A tyrosine on one of the target's strands marked one end of the binding site, where both interface helices of a 94-residue minibinder met it. From there the site ran across a largely hydrophobic set of strands to a charged helix. The target was an SRPBCC family protein from Bacteroidota, and the sequence used may be just one domain of it. All structures and binding outcomes described here were computed, not measured.

Target sequence: MHYIQQIEGTLQQIFPLLCPNREKDWLDGWSYDMIYSKSGFAEANCVFSTSIHGRETTFWMVSRYEPDQGIIEFVRLTPKEMVVKISIRVHQENKGITPVEVTYIYTALAEEQEKYLKQQLAEDFRKSMEWWEKAMNYYLRTGEMLGR

Starting binder: HEEEEEERRERIEVLREILEPLFRILEEIQEELERVRREGEGEENEEEIRRVKKAIKIVEAIIEIIIEVLADLGVIELVEEVRRRLEEFKKRNN

Backbone model:
Amino acid sequence: MHYIQQIEGTLQQIFPLLCPNREKDWLDGWSYDMIYSKSGFAEANCVFSTSIHGRETTFWMVSRYEPDQGIIEFVRLTPKEMVVKISIRVHQENKGITPVEVTYIYTALAEEQEKYLKQQLAEDFRKSMEWWEKAMNYYLRTGEMLGR
Amino acid sequence: HEEEEEERRERIEVLREILEPLFRILEEIQEELERVRREGEGEENEEEIRRVKKAIKIVEAIIEIIIEVLADLGVIELVEEVRRRLEEFKKRNN
Repeated sequence: MHYIQQIEGTLQQIFPLLCPNREKDWLDGWSYDMIYSKSGFAEANCVFSTSIHGRETTFWMVSRYEPDQGIIEFVRLTPKEMVVKISIRVHQENKGITPVEVTYIYTALAEEQEKYLKQQLAEDFRKSMEWWEKAMNYYLRTGEMLGR
Repeated sequence: HEEEEEERRERIEVLREILEPLFRILEEIQEELERVRREGEGEENEEEIRRVKKAIKIVEAIIEIIIEVLADLGVIELVEEVRRRLEEFKKRNN
């Protein structure tokens, strides 16, 4: 799954917002538990988890962290469901707009998840990317979280 | 049949690509544990050691999950190689 977001901001404004500590500032409903980070921020080799009530815990590892190039990658794993390789690149600003390239590569860990991958994933991914884009742009413009 | 076999090979390749960064993460966290053990003192240090050890165990468990998926996909030689690598890590560092 691949999506290019158009974000109204600079690399220096955008890249920090991809950190779990900062996502709570602009992404409604985001919460996480840091398991390991040398600095307390998203960086190479940090490990954290997210939970949705009544669901398996999802584990995240920062597998690539190159802030000068605008690159961050994660491995996201939900036991018995899915592993996802997440790649994000914040490109060069052009006329106040920065392309943020997002790629998710999904591997099902169970057969029932393969049906979801073929039938619903593309739509769910696109909706998530559109919401992220809208929410981050709202935050960069106003300093406020886009609620609901 | 052909579609299913191609999908299987793609899953195997993605899982191979994921494993290398996970081992790199495991080694980095182990190096941090060794540094904390050398440089720290007291209860703050002990809590940090526990936290870093927890992170190591979580990454090890995630690697084990991926190994199990590879075994289910029938990639026996890769599975044996990755299991050996994980066991060597555990023996060398714990």

In the starting model, the binder's first helix lay along the target's Thr107, Ile105, Val75 and Ser63 and reached that tyrosine, Tyr36. Its second helix covered the target's Tyr36, Ile35, Phe59, Met61 and Leu77. Every edit below was made in the binder.

## Position 69

Changing valine 69 to arginine greatly enhanced predicted binding. On the second helix, the short valine had only grazed the target's Leu109. Arginine lay against that leucine, hydrogen-bonded to the backbone of the target's Ala108 and formed salt bridges with its Glu111 and Glu114.

A long side chain with a positive tip probably suited this spot because it could cross a hydrophobic residue and reach the acidic ones beyond. The edit was carried forward.

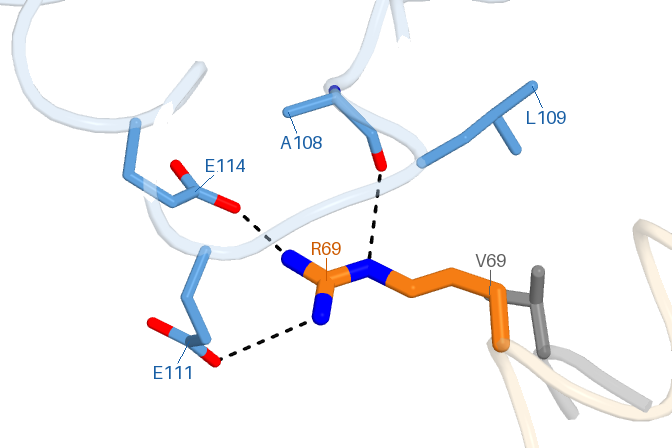
Valine 69 to arginine near the target's Ala108, Leu109, Glu111 and Glu114, with the old side chain gray, the new one orange and target residues blue. Only one of the repeated predictions is pictured each time, with dashes for its possible hydrogen bonds; only those that persist from model to model count as bonds in the text.

## Positions 15, 18, 32 and 62

This variant combined leucine 15 to phenylalanine, isoleucine 18 to leucine, glutamate 32 to glutamine and isoleucine 62 to alanine. Versus the best design so far, it was predicted to be a much weaker binder. The three edits on the first helix kept their target partners: Thr107 for position 15, Val75, Val83 and Lys85 for position 18, and Tyr36 and Lys38 for position 32.

On the second helix, Ile62 had spanned the target's Phe59, Met61 and Leu77, whereas alanine reached only Met61. The binder's Glu7 also lost a salt bridge to the target's Lys118. Uncovering hydrophobic surface was a plausible cause, but no edit was isolated, and none was kept.

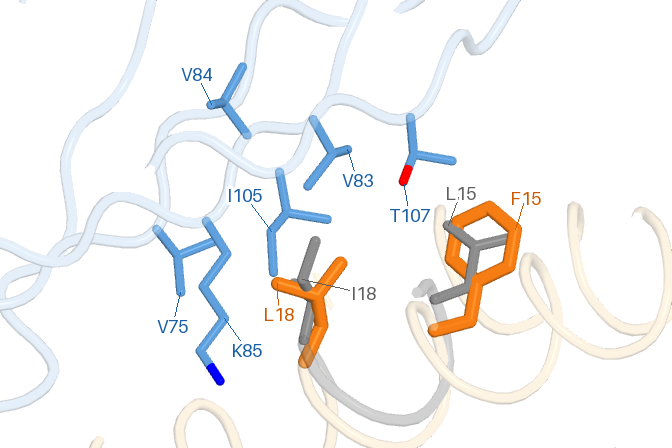
Isoleucine 18 to leucine and leucine 15 to phenylalanine, with the target's Val75, Val83, Val84, Lys85, Ile105 and Thr107.

## Position 52

With valine 52 to leucine, the binder held the target about as firmly in the prediction. Both side chains rested against the target's Tyr36 from the second helix, so the extra carbon found no new partner. Contacts elsewhere shifted in both directions, and valine stayed.

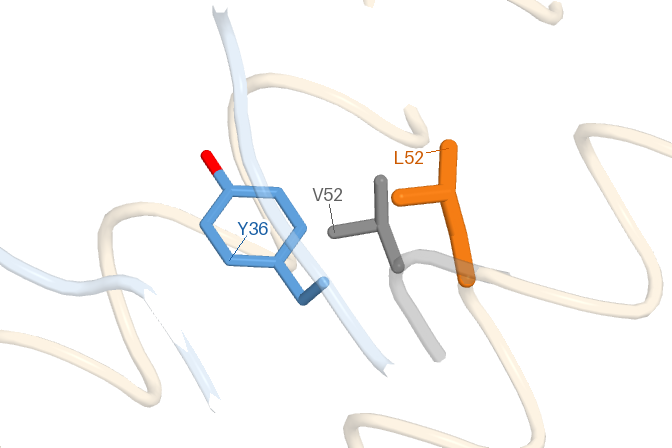
Valine 52 to leucine beside the target's Tyr36.

## Position 17

Editing glutamate 17 to glutamine was expected to make binding weaker. In the best design so far, this first-helix glutamate only brushed the target's Ile105, and glutamine only brushed its Lys85. The binder's Val14 also lost contact with the target's Tyr106.

These small changes did not explain the result well. Glu17 had formed a salt bridge with Lys85 in the starting model, however, so removing its charge may have cost some attraction. Glutamate was retained.

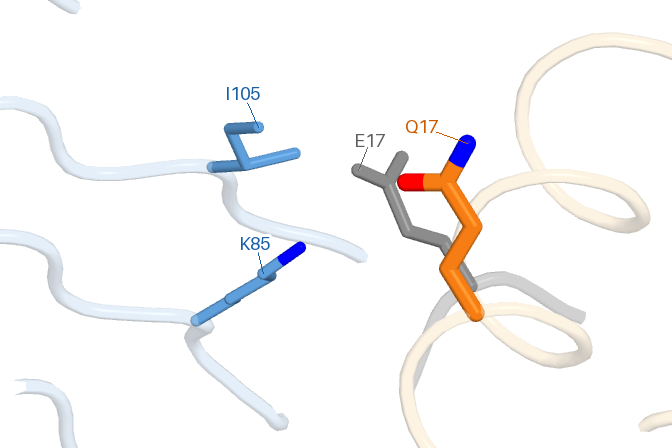
Glutamate 17 to glutamine, with the target's Lys85 and Ile105.

## Proline 21

The computed outcome of proline 21 to isoleucine was a gain in binding. Proline, in the middle of the first helix, had made only glancing contact with the target's Ser63 and Val75. Isoleucine settled against the target's Val75 and Lys85, and the binder's Glu32 and Glu48 gained hydrogen bonds to the target's Tyr36, although a few packing contacts were lost elsewhere.

Isoleucine probably filled the space better, since both valine and the stem of lysine offer nonpolar surface. Replacing proline also restored a backbone amide hydrogen, which may have steadied the helix. This edit joined Arg69 in the best design so far.

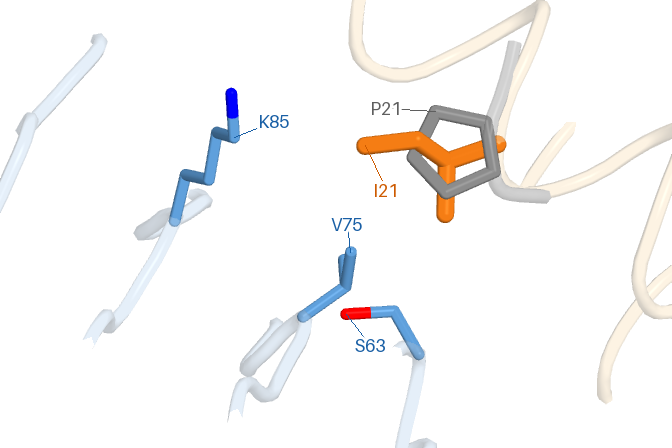
Proline 21 to isoleucine, with the target's Ser63, Val75 and Lys85.

## An aromatic ring at 21

Isoleucine 21 to phenylalanine was evaluated next, and the prediction was unfavorable. The ring kept the target's Val75 but left Lys85, lying instead against Met61, Val62 and Ser63. The binder's Arg24 lost its hydrogen bond to the Ser63 backbone, its Ile25 lost contact with that serine, and its Leu22 came away from Val75.

The larger residue appeared to gain contacts at its neighbors' expense, which is why an edit should be judged across the whole interface. Isoleucine stayed.

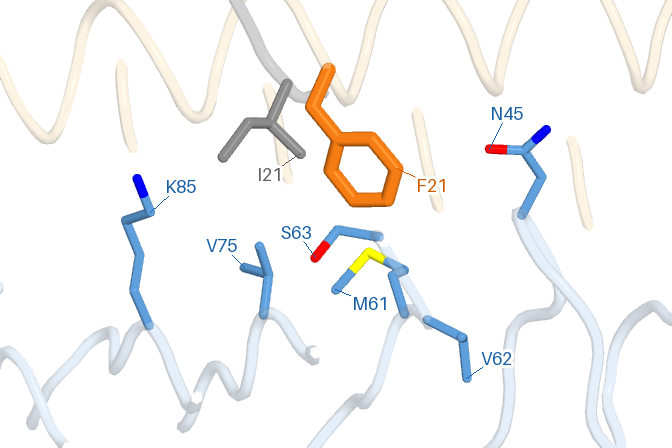
Isoleucine 21 to phenylalanine among the target's Asn45, Met61, Val62, Ser63, Val75 and Lys85.

## Position 3

Changing glutamate 3 to leucine left predicted binding essentially intact. Near the start of the first helix, neither side chain made lasting contact with the target, so the added hydrophobic surface had nothing there to cover. The variant was not adopted.

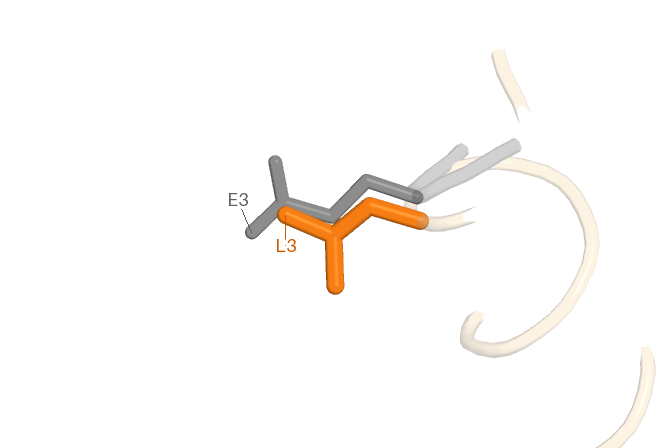
Glutamate 3 to leucine, with no target residue near enough to draw.

## Position 42

The glycine 42 to threonine variant was predicted to bind about as well as the best design so far. The position lay in the loop between the two helices, where neither residue engaged the target. Threonine restricts a backbone more than glycine does, but no benefit showed, and glycine remained.

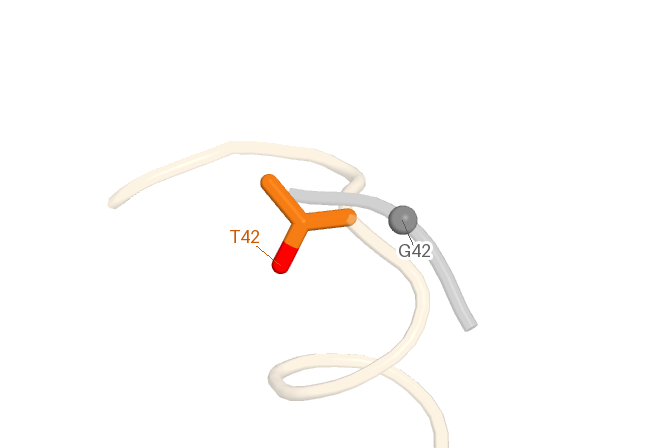
Glycine 42 to threonine, with no target residue within drawing range.

## Positions 11, 15, 55 and 62

With arginine 11 to lysine, leucine 15 to histidine, alanine 55 to methionine and isoleucine 62 to phenylalanine, the modelled binder held the target far less firmly. On the first helix, Arg11 had formed a salt bridge with the target's Glu114 and, like Leu15, touched its Thr107. On the second, Ala55 had met the target's Val47, and Ile62 its Phe59, Met61 and Leu77.

The variant could not be placed reliably on the target, so its new contacts were unknown. Larger residues at 55 and 62 may have crowded the interface, or the more polar histidine may have fitted poorly, but the effects could not be separated. All four edits were dropped.

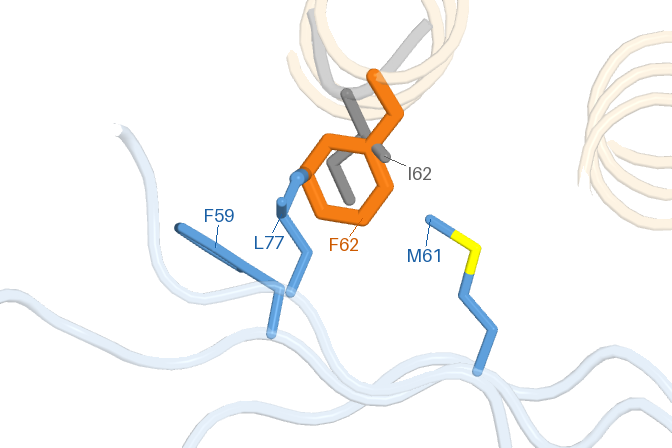
Isoleucine 62 to phenylalanine, with the target's Phe59, Met61 and Leu77.

## Position 18

Introducing isoleucine 18 to tyrosine was expected to weaken binding. Isoleucine had sat against the target's Val75 and Val83. Tyrosine kept both, added Val84 and Lys85, and hydrogen-bonded to the backbone at Lys85 and Ile105.

Its neighbors on the first helix lost ground, however: Val14 left the target's Ile105, and Ile21 left Val75 and Lys85. The ring probably took up room they needed, and its hydrogen bonds did not make up the difference. Ile18 was retained.

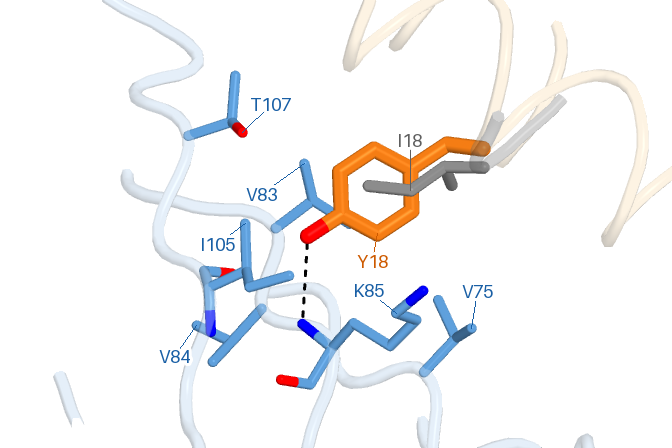
Isoleucine 18 to tyrosine among the target's Val75, Val83, Val84, Lys85, Ile105 and Thr107.

## Tyrosine at 21

The predicted outcome of isoleucine 21 to tyrosine was a large loss of binding. Like phenylalanine, tyrosine kept the target's Val75 and traded Lys85 for Met61 and Ser63. It also hydrogen-bonded to the target's Asn45 and the backbone of Val62.

Once again the binder's Arg24 and Ile25 lost their hold on Ser63, and Leu22 lost Val75. Both rings thus seemed too bulky here, and tyrosine may have paid a further price for shedding the water around its hydroxyl. Isoleucine stayed.

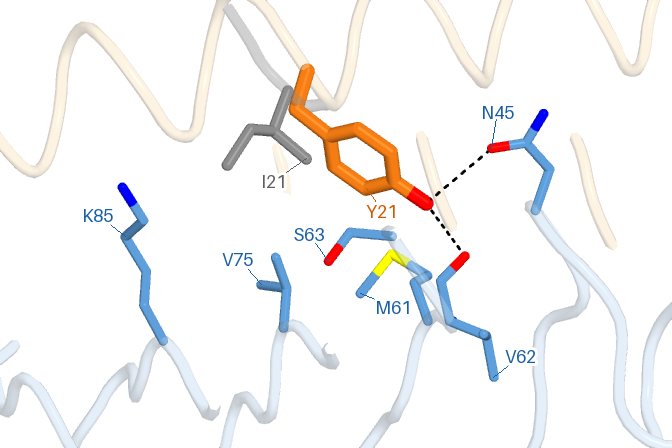
Isoleucine 21 to tyrosine among the target's Asn45, Met61, Val62, Ser63, Val75 and Lys85.

## Positions 1, 2, 3 and 32

Histidine 1 to serine, glutamate 2 to leucine, glutamate 3 to leucine and glutamate 32 to aspartate were evaluated together, and the prediction was favorable. Positions 1 to 3 had no lasting target contact before or after. On the first helix, Asp32 preserved the glutamate's packing and hydrogen bond with the target's Tyr36 and added a salt bridge to its Lys38. The binder's Ile29 and Ala55 regained contact with Tyr36, while Glu48 lost its hydrogen bond there.

The shorter acid may have been better placed between the tyrosine and the lysine. It was never tested alone, though, and of the other edits only leucine 3 had been, with no clear effect. All four were carried forward.

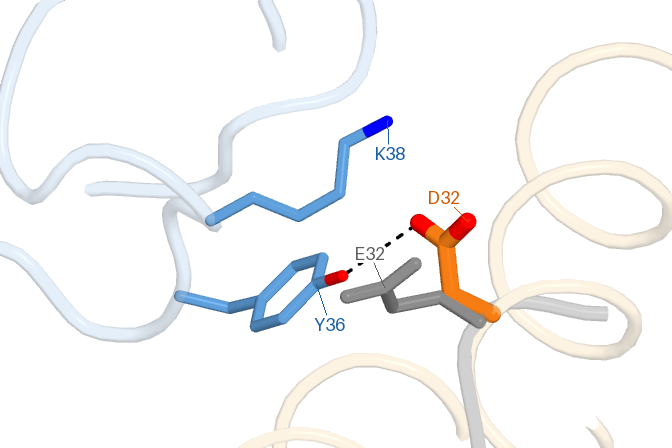
Glutamate 32 to aspartate beside the target's Tyr36 and Lys38.

## Position 51

Changing arginine 51 to glutamine preserved predicted binding. From the second helix, both residues merely skimmed the target's Ile35 and Tyr36. The positive charge apparently contributed little at this edge, and the edit was not taken up.

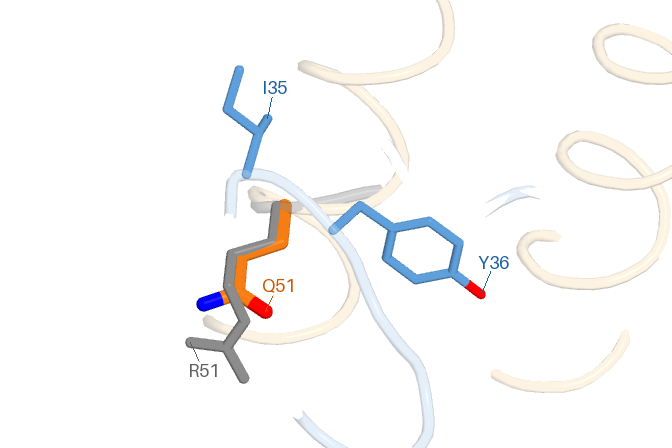
Arginine 51 to glutamine near the target's Ile35 and Tyr36.

## Position 46

Compared with the best design so far, the glutamate 46 to lysine variant was probably an equally good binder, as modelled. Neither residue reached the target consistently from this spot early in the second helix, which likely explained why reversing the charge mattered so little. Glutamate stayed.

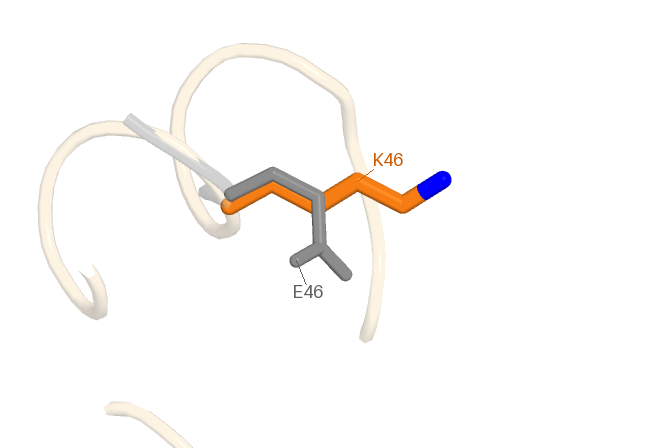
Glutamate 46 to lysine, with no target residue close enough to show.

## Position 27

With glutamate 27 to aspartate, the computed hold on the target was about as firm as before. This was the same shortening made at position 32 of the same helix, but here neither acid had a steady target partner. The edit was set aside.

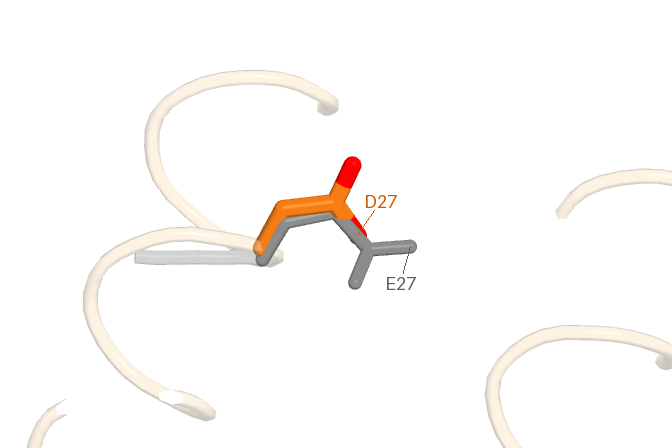
Glutamate 27 to aspartate, with no target residue near enough to draw.

## Position 13

Swapping glutamate 13 to arginine was expected to make no real difference to binding. Neither side chain made lasting contact with the target from this first-helix position. Unlike Arg69, this arginine found no acidic target residue to pair with, and it was not kept.

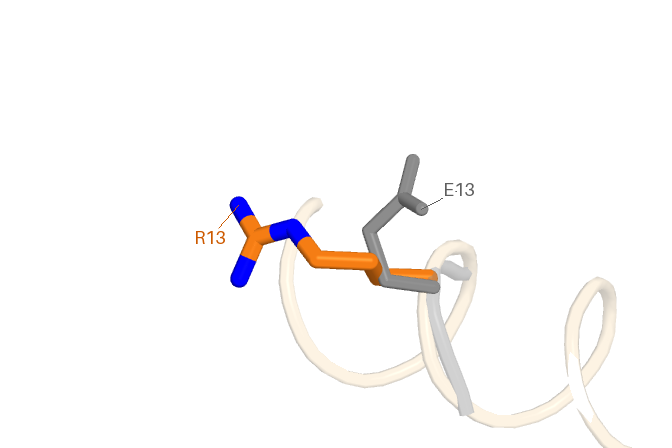
Glutamate 13 to arginine, with no target residue within drawing range.

## The resulting design

The best design overall carried Ser1, Leu2, Leu3, Ile21, Asp32 and Arg69. It was predicted to bind far better than the starting design, with a confidently modelled interface.

Final binder: SLLEEEERRERIEVLREILEILFRILEEIQEDLERVRREGEGEENEEEIRRVKKAIKIVEAIIEIIIERLADLGVIELVEEVRRRLEEFKKRNN

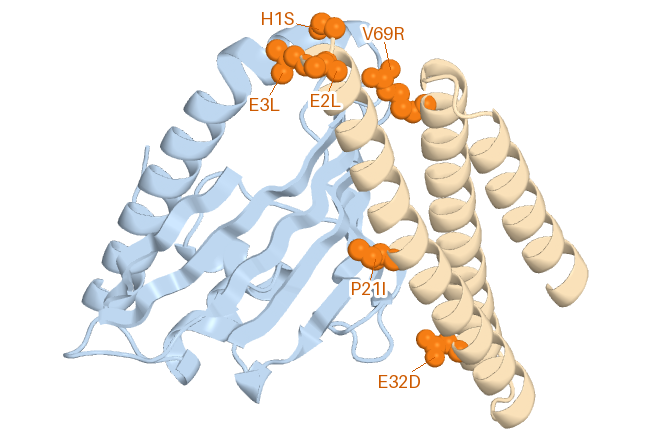
The whole final complex, with the target pale blue, the binder pale orange and the side chains that differ from the start as orange spheres.

## What this target wants

The predictions favored a hydrophobic center with matched charges around it. In the center, the binder's Ile18 and Ile21 covered the target's Val83, Val75 and Lys85, while Ile58, Ile62 and Ile65 covered its Phe59, Met61 and Leu77. Medium-sized aliphatic side chains suited this surface, and a small hydrophobic residue, valine or leucine, served at 52 against the target's Tyr36.

Around the center, the predictions favored arginine at 69 for the target's Glu111 and Glu114, and glutamate at 17 near its Lys85. The best model also paired the binder's Arg11 with Glu114, Arg24 with the Ser63 backbone, and Asp32 with Tyr36 and Lys38, though none of these was tested alone.

The predictions argued against aromatic rings at 21 and tyrosine at 18, even when they brought new hydrogen bonds, and against leaving proline at 21. Shrinking or enlarging Ile62 was also suspect, though only from combined edits. Single edits away from the interface offered no predicted gain.